# Binder design against 7,8-dihydroneopterin aldolase

The binder covers a patch of Arcticibacter 7,8-dihydroneopterin aldolase made of a short helix, the edges of nearby strands and a proline-containing loop. Exposed hydrophobic side chains lie there among charged ones.

Target sequence: MSATIKTISLEGIRFFSFHGFFPEEQILGTPFLVDVLTEMNSKDDDSDDLNLTVNYGRLFEITEEEMKIPRKLLEKVASSILNRIKHEFPELTKISVIIKKLTLPVRGEMQNAKVMLTYTR

Starting binder, a helical minibinder of 84 residues: GPVTPEDRARAKELRKELVAFQLKVKALAPRFPPEDDELVEDAREELMQAHLQIKRYPEAEEVEEARETLQKYKRLIAEAEAQI

Modelled complex:
Amino acid sequence: MSATIKTISLEGIRFFSFHGFFPEEQILGTPFLVDVLTEMNSKDDDSDDLNLTVNYGRLFEITEEEMKIPRKLLEKVASSILNRIKHEFPELTKISVIIKKLTLPVRGEMQNAKVMLTYTR
Amino acid sequence: GPVTPEDRARAKELRKELVAFQLKVKALAPRFPPEDDELVEDAREELMQAHLQIKRYPEAEEVEEARETLQKYKRLIAEAEAQI
Repeated sequence: MSATIKTISLEGIRFFSFHGFFPEEQILGTPFLVDVLTEMNSKDDDSDDLNLTVNYGRLFEITEEEMKIPRKLLEKVASSILNRIKHEFPELTKISVIIKKLTLPVRGEMQNAKVMLTYTR
Repeated sequence: GPVTPEDRARAKELRKELVAFQLKVKALAPRFPPEDDELVEDAREELMQAHLQIKRYPEAEEVEEARETLQKYKRLIAEAEAQI
């Protein structure tokens, strides 16, 4: 019995966006990194058919469109991305959306704050 | 050391300078050619980091580091702007 799990992902997508609770963030903008990871069961099909895989160009378009809509909470941005991917690609068994905020006023060693939402069916 | 009233005043004045320059960079960003994308991205990231840092930590050391960041990008952005 053999089964293949296919993973298609976009990783390290850089955006300069206006999400944030504080006016400075909403006016001046901040840098973010976004990952989108998807899973599906492979149909055990060795075809070169684009219709049998997840279109990562379309994953990027959805992500880009949602990152252009300012939100106060990164969780809302992540859920908006996740829900659009979930509805457009019903064959996916797992979707993870990760948003990293790169500018944080801290002392000590920290590279980012991260929000991650994961859907599994 | 403890934050002094002078530290708070210097941080407040520097944040005003940072906002003014950050707004200038935001307005200029679409005018820069693609070869300056990394410079513009770095400037916007580091200026925002400096801005938020001294808003939370107005101590003299952080204020001086933020001032150095501001002066660095004022020079680099002015050089790139001259080539437009």

All structures and outcomes here come from computer prediction, not experiment. Each variant is made from, and compared with, the best design so far, called the template.

## Lys26Glu/His51Asn

Lys26, in the binder's first helix, touches target Phe18 and hydrogen-bonds to the backbone of target Ile27. His51, in the second helix, rests on target Glu24. How does Lys26Glu/His51Asn alter the interaction?

Prediction: It is diminished, and the template stays. No reliable pose emerges. Glutamate cannot donate lysine's hydrogen bond, which may matter, though either change could be responsible.

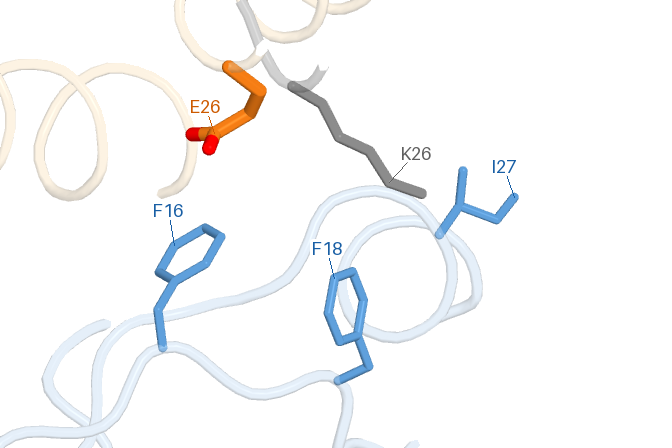
Lys26Glu near target Phe16, Phe18 and Ile27, with the old side chain gray, the new one orange and target residues blue. Throughout, dashed lines are the polar contacts of just the one model drawn; only those that persist from model to model count as bonds in the text.

## Arg44Gln/Glu45His

In the second helix, Arg44 touches target Phe16 and bonds to the Leu28 backbone, while Glu45 pairs with target Arg14 and touches Pro31. What impact does Arg44Gln/Glu45His have on binding?

Prediction: Positive, most likely, and both changes enter the template. Gln44 keeps the Phe16 contact. His45 lies against target Pro31, Leu102 and Thr103 and hydrogen-bonds to Thr103, perhaps outweighing the lost salt bridge.

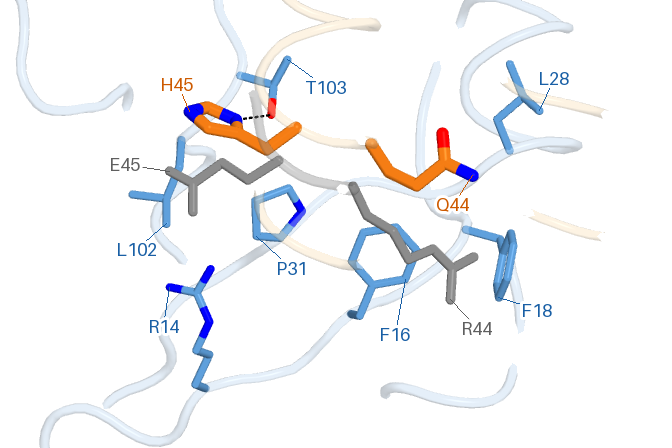
Arg44Gln/Glu45His among target Arg14, Phe16, Pro31, Leu102 and Thr103.

## Glu41Arg/Lys55Arg

Two second-helix residues form salt bridges: Glu41 with target Arg14, and Lys55 with target Glu24. They also touch target Phe16 and Phe22, respectively. How would Glu41Arg/Lys55Arg fare?

Prediction: Likely worse than the template. Arg55 preserves the lysine's contacts, but Arg41 brings positive charge close to target Arg14, making repulsion a plausible cause.

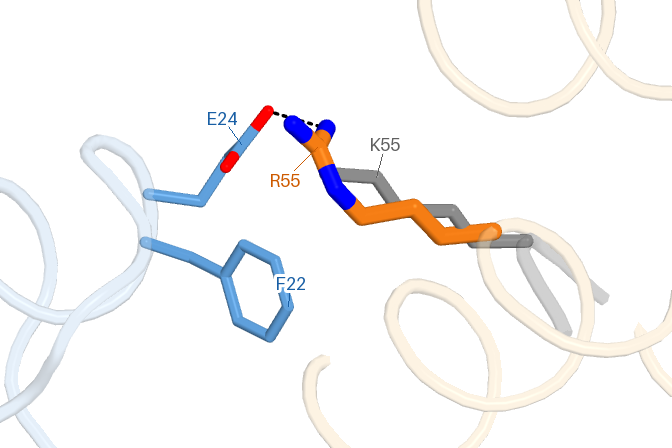
Lys55Arg beside target Phe22 and Glu24.

## Lys26Glu/Glu41Leu

Binder Lys26 bonds to the target's Ile27 backbone, and Glu41 meets target Arg14 and Phe16. What does Lys26Glu/Glu41Leu do to the interaction?

Prediction: It is greatly diminished, with no dependable pose. Neither replacement can make the original polar bond. Both variants carrying Glu26 lose their pose, although neither tests it alone.

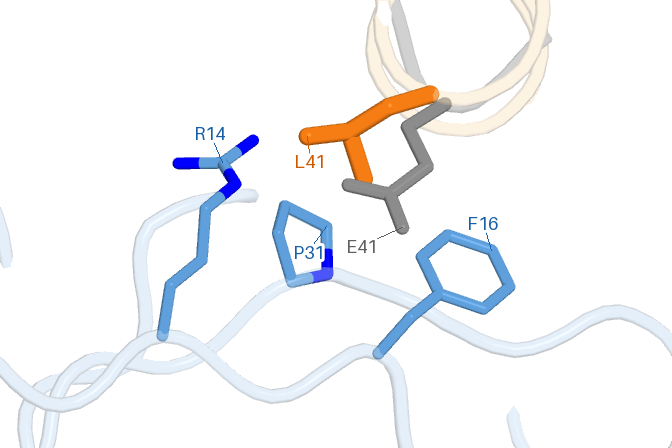
Glu41Leu, overlaid on the template's pose, near target Arg14, Phe16 and Pro31.

## His45Met/Gln53Met

Binder His45 sits against target Pro31, Leu102 and Thr103. Further along the helix, Gln53 bonds to the backbone of target Val106. How does His45Met/Gln53Met affect binding?

Prediction: Negatively, most likely. Met53 spreads over target Pro105, Val106 and Arg107, but Met45 loses Leu102 and the hydrogen bond to Thr103. The added packing may not repay the lost polar bonds.

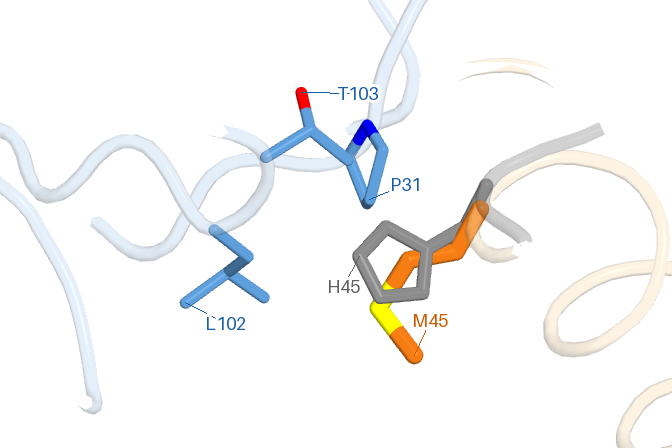
His45Met beside target Pro31, Leu102 and Thr103.

## Gln53Ile/Arg56Leu

Gln53 still bonds to target Val106, while Arg56, at the end of the second helix, only grazes target Pro105. How would a binder with Gln53Ile/Arg56Leu compare?

Prediction: Likely better, and the pair is carried forward. Both new side chains settle on Pro105, whose nonpolar ring probably favors hydrophobic neighbors. Their separate contributions are unknown.

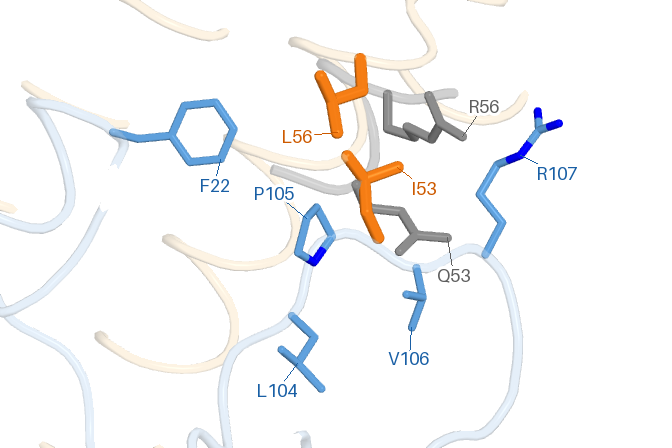
Gln53Ile/Arg56Leu near target Phe22, Pro105, Val106 and Arg107.

## His51Gln/Ile84Leu

Binder His51 touches and hydrogen-bonds to target Glu24. Ile84, the binder's last residue, has no lasting target contact. How does His51Gln/Ile84Leu alter the interaction?

Prediction: It is sharply weakened, and the pose becomes uncertain. Losing the histidine is the more obvious suspect, but the contacts do not explain so large a drop.

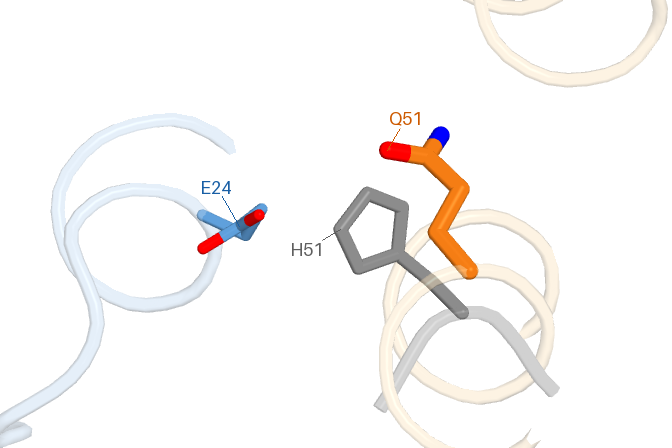
His51Gln beside target Glu24.

## Val19Met

Val19, in the first helix, makes no steady contact with the target. What is the impact of Val19Met?

Prediction: Positive, most likely, so Met19 joins the template. It reaches target Glu24 and Leu28, suggesting that its length fills space valine leaves empty. Binder Arg15 also gains a salt bridge to Glu24, while His51 loses its hydrogen bond there.

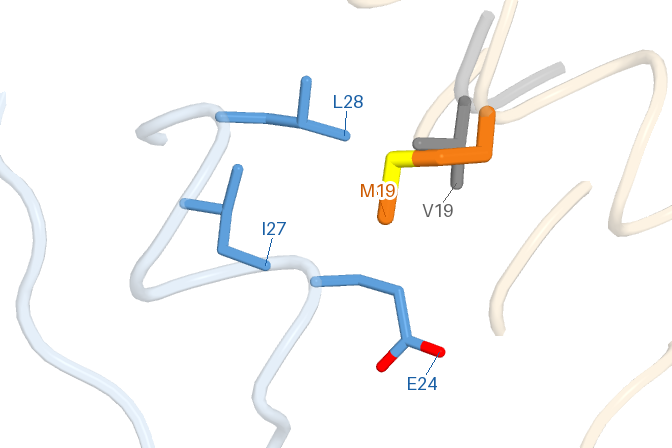
Val19Met near target Glu24, Ile27 and Leu28.

## Leu23Ala

Leu23, one turn along the binder's first helix, lies against target Leu28. How would Leu23Ala fare?

Prediction: Likely worse than the template. Alanine scarcely reaches Leu28, and binder Met19 slips from target Glu24 to Ile27. Covering the exposed leucine seems to need more hydrophobic bulk.

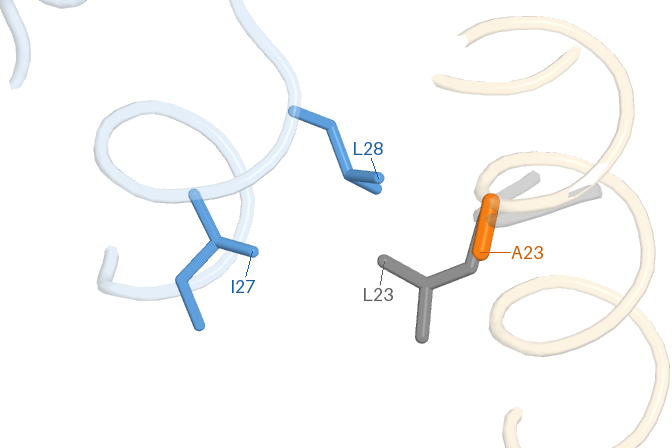
Leu23Ala near target Ile27 and Leu28.

## Met19Asn/Gln49Leu

Binder Met19 covers target Glu24 and Leu28, and Gln49, in the second helix, bonds to the backbone of target Leu104. What does Met19Asn/Gln49Leu do to the interaction?

Prediction: It is greatly diminished. Asn19 makes no steady contact, Leu49 touches target Pro105 instead, and the binder shifts, pulling Gln22 and Leu23 off target Leu28. Both original residues may help hold it in position.

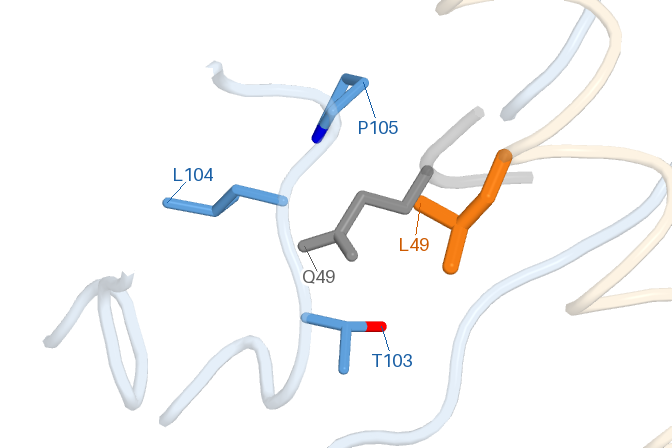
Gln49Leu near target Thr103, Leu104 and Pro105.

## Glu62Asp

Glu62, in the binder's third helix, forms a salt bridge with target Arg107. What effect does Glu62Asp have on binding?

Prediction: Negligible, most likely, and the template keeps Glu62. Aspartate retains the bridge and also rests against Arg107, whose flexible side chain can presumably accommodate a shorter partner.

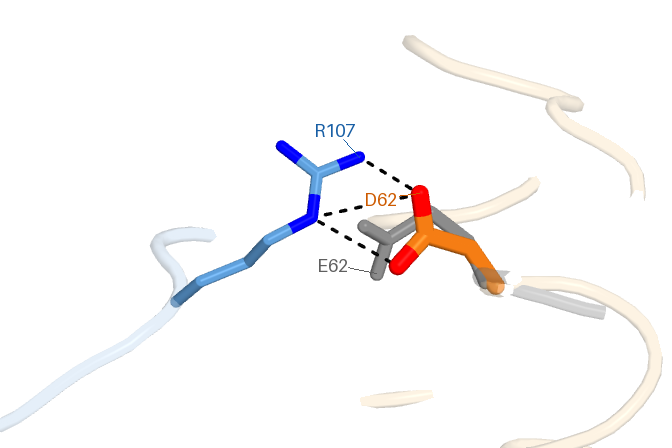
Glu62Asp beside target Arg107.

## Gln22Asn/Glu59Ser

Gln22, in the first helix, touches target Leu28. Glu59, in the loop after the second helix, pairs with target Arg107. How would Gln22Asn/Glu59Ser compare?

Prediction: Likely worse. Asn22 still reaches Leu28, but Ser59 loses touch with the target, and binder Tyr57 leaves Arg107. The missing charge may contribute, as may the loss of binder Arg15's bridge to target Glu24.

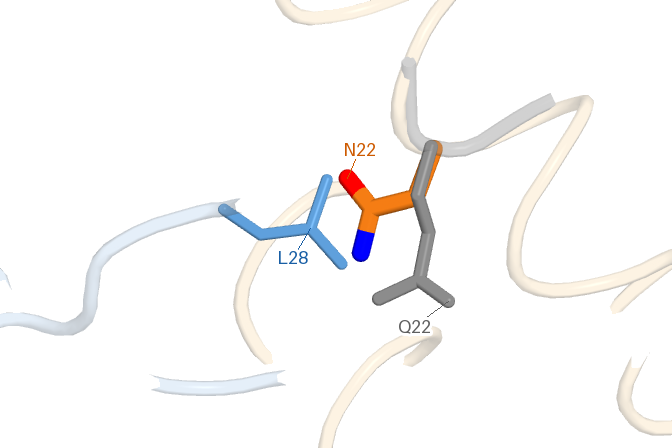
Gln22Asn beside target Leu28.

## Gln22Leu/Lys55Asn

Binder Gln22 rests on target Leu28, while Lys55 lies along target Phe22 and Glu24, forming a salt bridge with the latter. How does Gln22Leu/Lys55Asn alter the interaction?

Prediction: It is much weaker. Leu22 keeps the Leu28 contact, but Asn55 has no steady partner. Short, neutral asparagine probably replaces neither lysine's reach nor its charge.

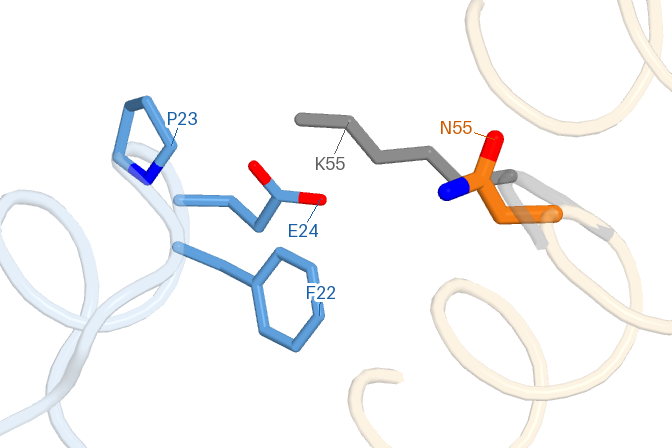
Lys55Asn near target Phe22, Pro23 and Glu24.

## Met48His

Met48, midway along the second helix, nestles among target Glu24, Glu25, Leu28, Thr30 and Thr103. What is the impact of Met48His?

Prediction: Strongly negative, most likely. Histidine touches the same residues, although binder Gln44 leaves target Phe16. Contacts alone explain little here; a rigid, polar ring may fit this hollow less well than flexible methionine.

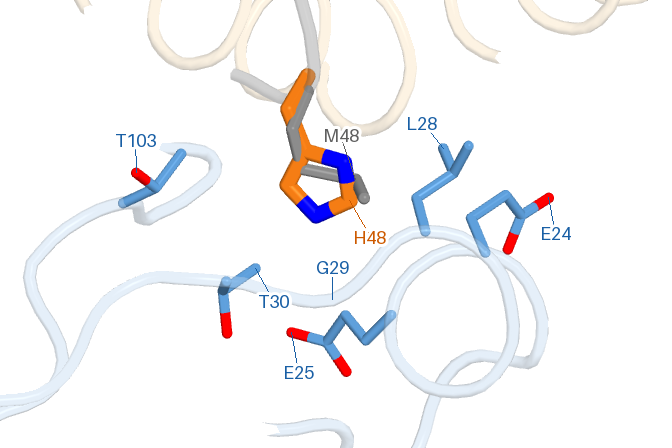
Met48His among target Glu24, Glu25, Leu28, Thr30 and Thr103.

## Leu56Asp

Binder Leu56 lies against target Phe22 and Pro105. How would Leu56Asp fare?

Prediction: Likely worse than the template. Aspartate leaves both rings and only brushes target Arg107, which loses its contacts with binder Tyr57 and Glu59. This spot appears to prefer a nonpolar side chain to a charged one.

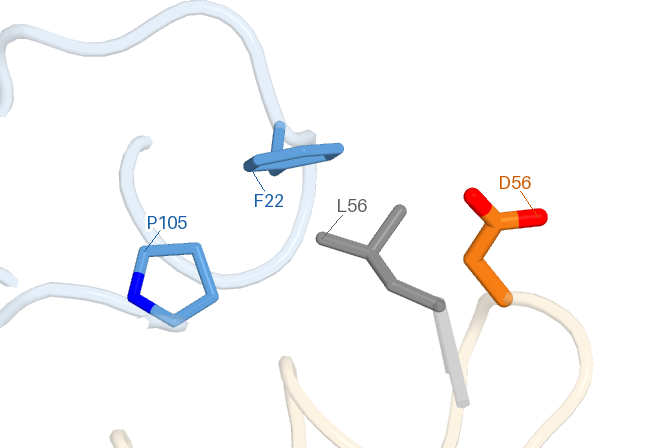
Leu56Asp near target Phe22 and Pro105.

## Gln22Ile/Gln44Asn

Binder Gln22 touches target Leu28, and Gln44 touches target Phe16. What does Gln22Ile/Gln44Asn do to the interaction?

Prediction: It is greatly diminished. Ile22 hardly meets Leu28, Asn44 makes no steady contact, and binder Leu23 also comes off Leu28. Both replacements have less reach, which may loosen this side of the interface.

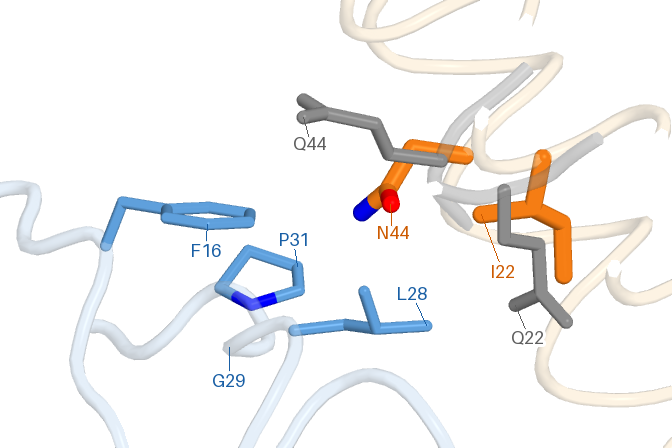
Gln22Ile/Gln44Asn near target Phe16, Leu28 and Pro31.

## Gln22Arg/Lys55His

Binder Gln22 sits on target Leu28, and Lys55 spans target Phe22 and Glu24. How does Gln22Arg/Lys55His affect binding?

Prediction: Very negatively, most likely. Arg22 still touches Leu28, and His55 keeps Phe22 but trades the Glu24 salt bridge for a hydrogen bond. Binder Arg15 and Lys26 lose contacts too, so the damage may come from both helices.

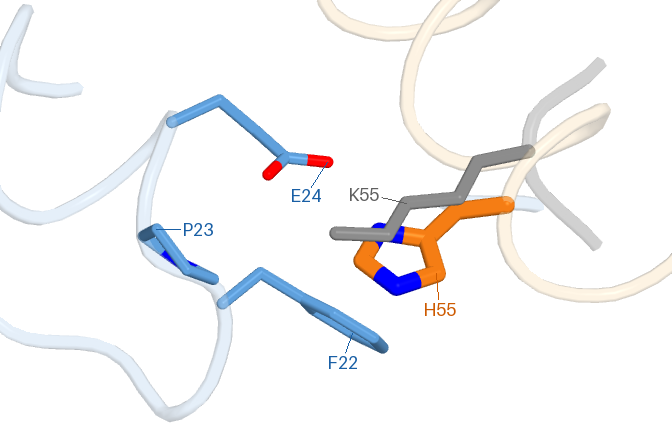
Lys55His near target Phe22, Pro23 and Glu24.

## Gln22Asn/Gln44Tyr

The binder's Gln22 and Gln44 meet target Leu28 and Phe16, respectively. How would Gln22Asn/Gln44Tyr compare?

Prediction: Likely worse. Both contacts survive, but binder Arg15 and Met19 let go of target Glu24. Both variants with Asn22 lose the Arg15 bridge, hinting that the shorter amide unsettles the first helix.

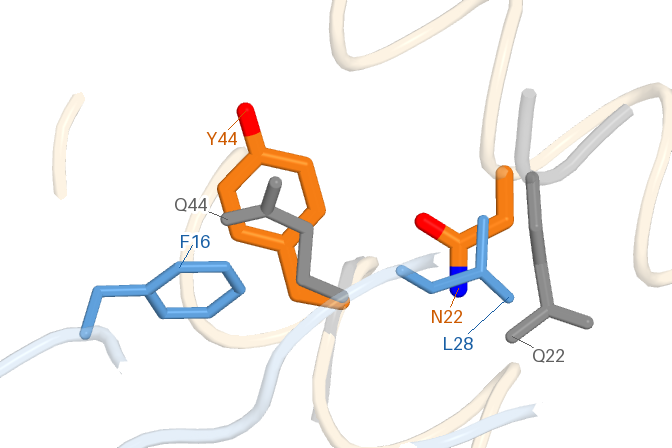
Gln22Asn/Gln44Tyr beside target Phe16 and Leu28.

## Gln44Met/His51Gln

Binder Gln44 rests on target Phe16, and His51 on target Glu24. How does Gln44Met/His51Gln alter the interaction?

Prediction: It is diminished. Both replacements keep their partners, so the contacts offer no explanation. Gln51 is compatible with a stable pose here, though every variant lacking His51 falls behind its template.

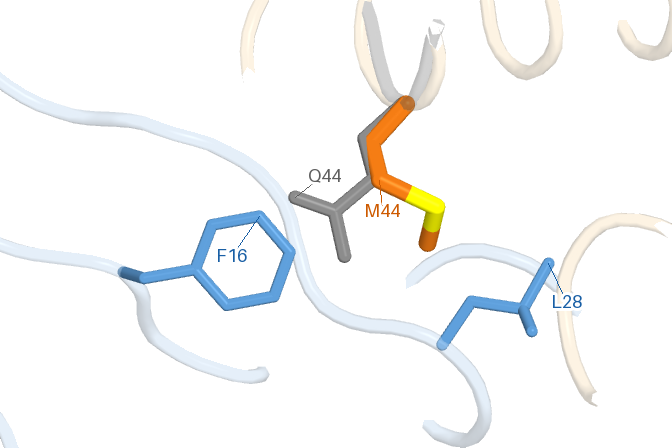
Gln44Met near target Phe16 and Leu28.

## What the target wants

The best design carries Val19Met/Arg44Gln/Glu45His/Gln53Ile/Arg56Leu. Its modelled interface is confident, and it is predicted to bind far better than the start.

Final sequence: GPVTPEDRARAKELRKELMAFQLKVKALAPRFPPEDDELVEDAQHELMQAHLIIKLYPEAEEVEEARETLQKYKRLIAEAEAQI

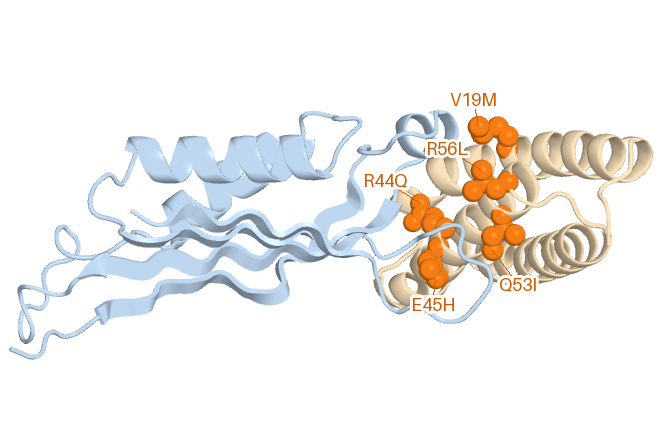
The final complex, with the target pale blue, the binder pale orange and the changed side chains as orange spheres.

The predictions favor hydrophobic cover for the target's exposed nonpolar residues: binder Met19 and Leu23 on target Leu28, flexible Met48 in the hollow beside it, and Leu52, Ile53 and Leu56 around target Pro105 and Phe22. Single changes support the choices at 19, 23, 48 and 56.

Around that core, they favor matched polar partners. Binder Arg15 and Lys55 offer positive charge to target Glu24, while Glu59 and either acid at 62 meet target Arg107. Binder Lys26 and Gln49 bond to the target's backbone, and His45 to target Thr103. Gln22, Gln44 and His51 also seem worth keeping, though they and most of these polar residues are only tested in paired changes.

The predictions argue against alanine at binder position 23, histidine at 48 and aspartate at 56. Less certainly, they disfavor an acid at 26, a short neutral residue at 55, and positive charge at 41, next to target Arg14.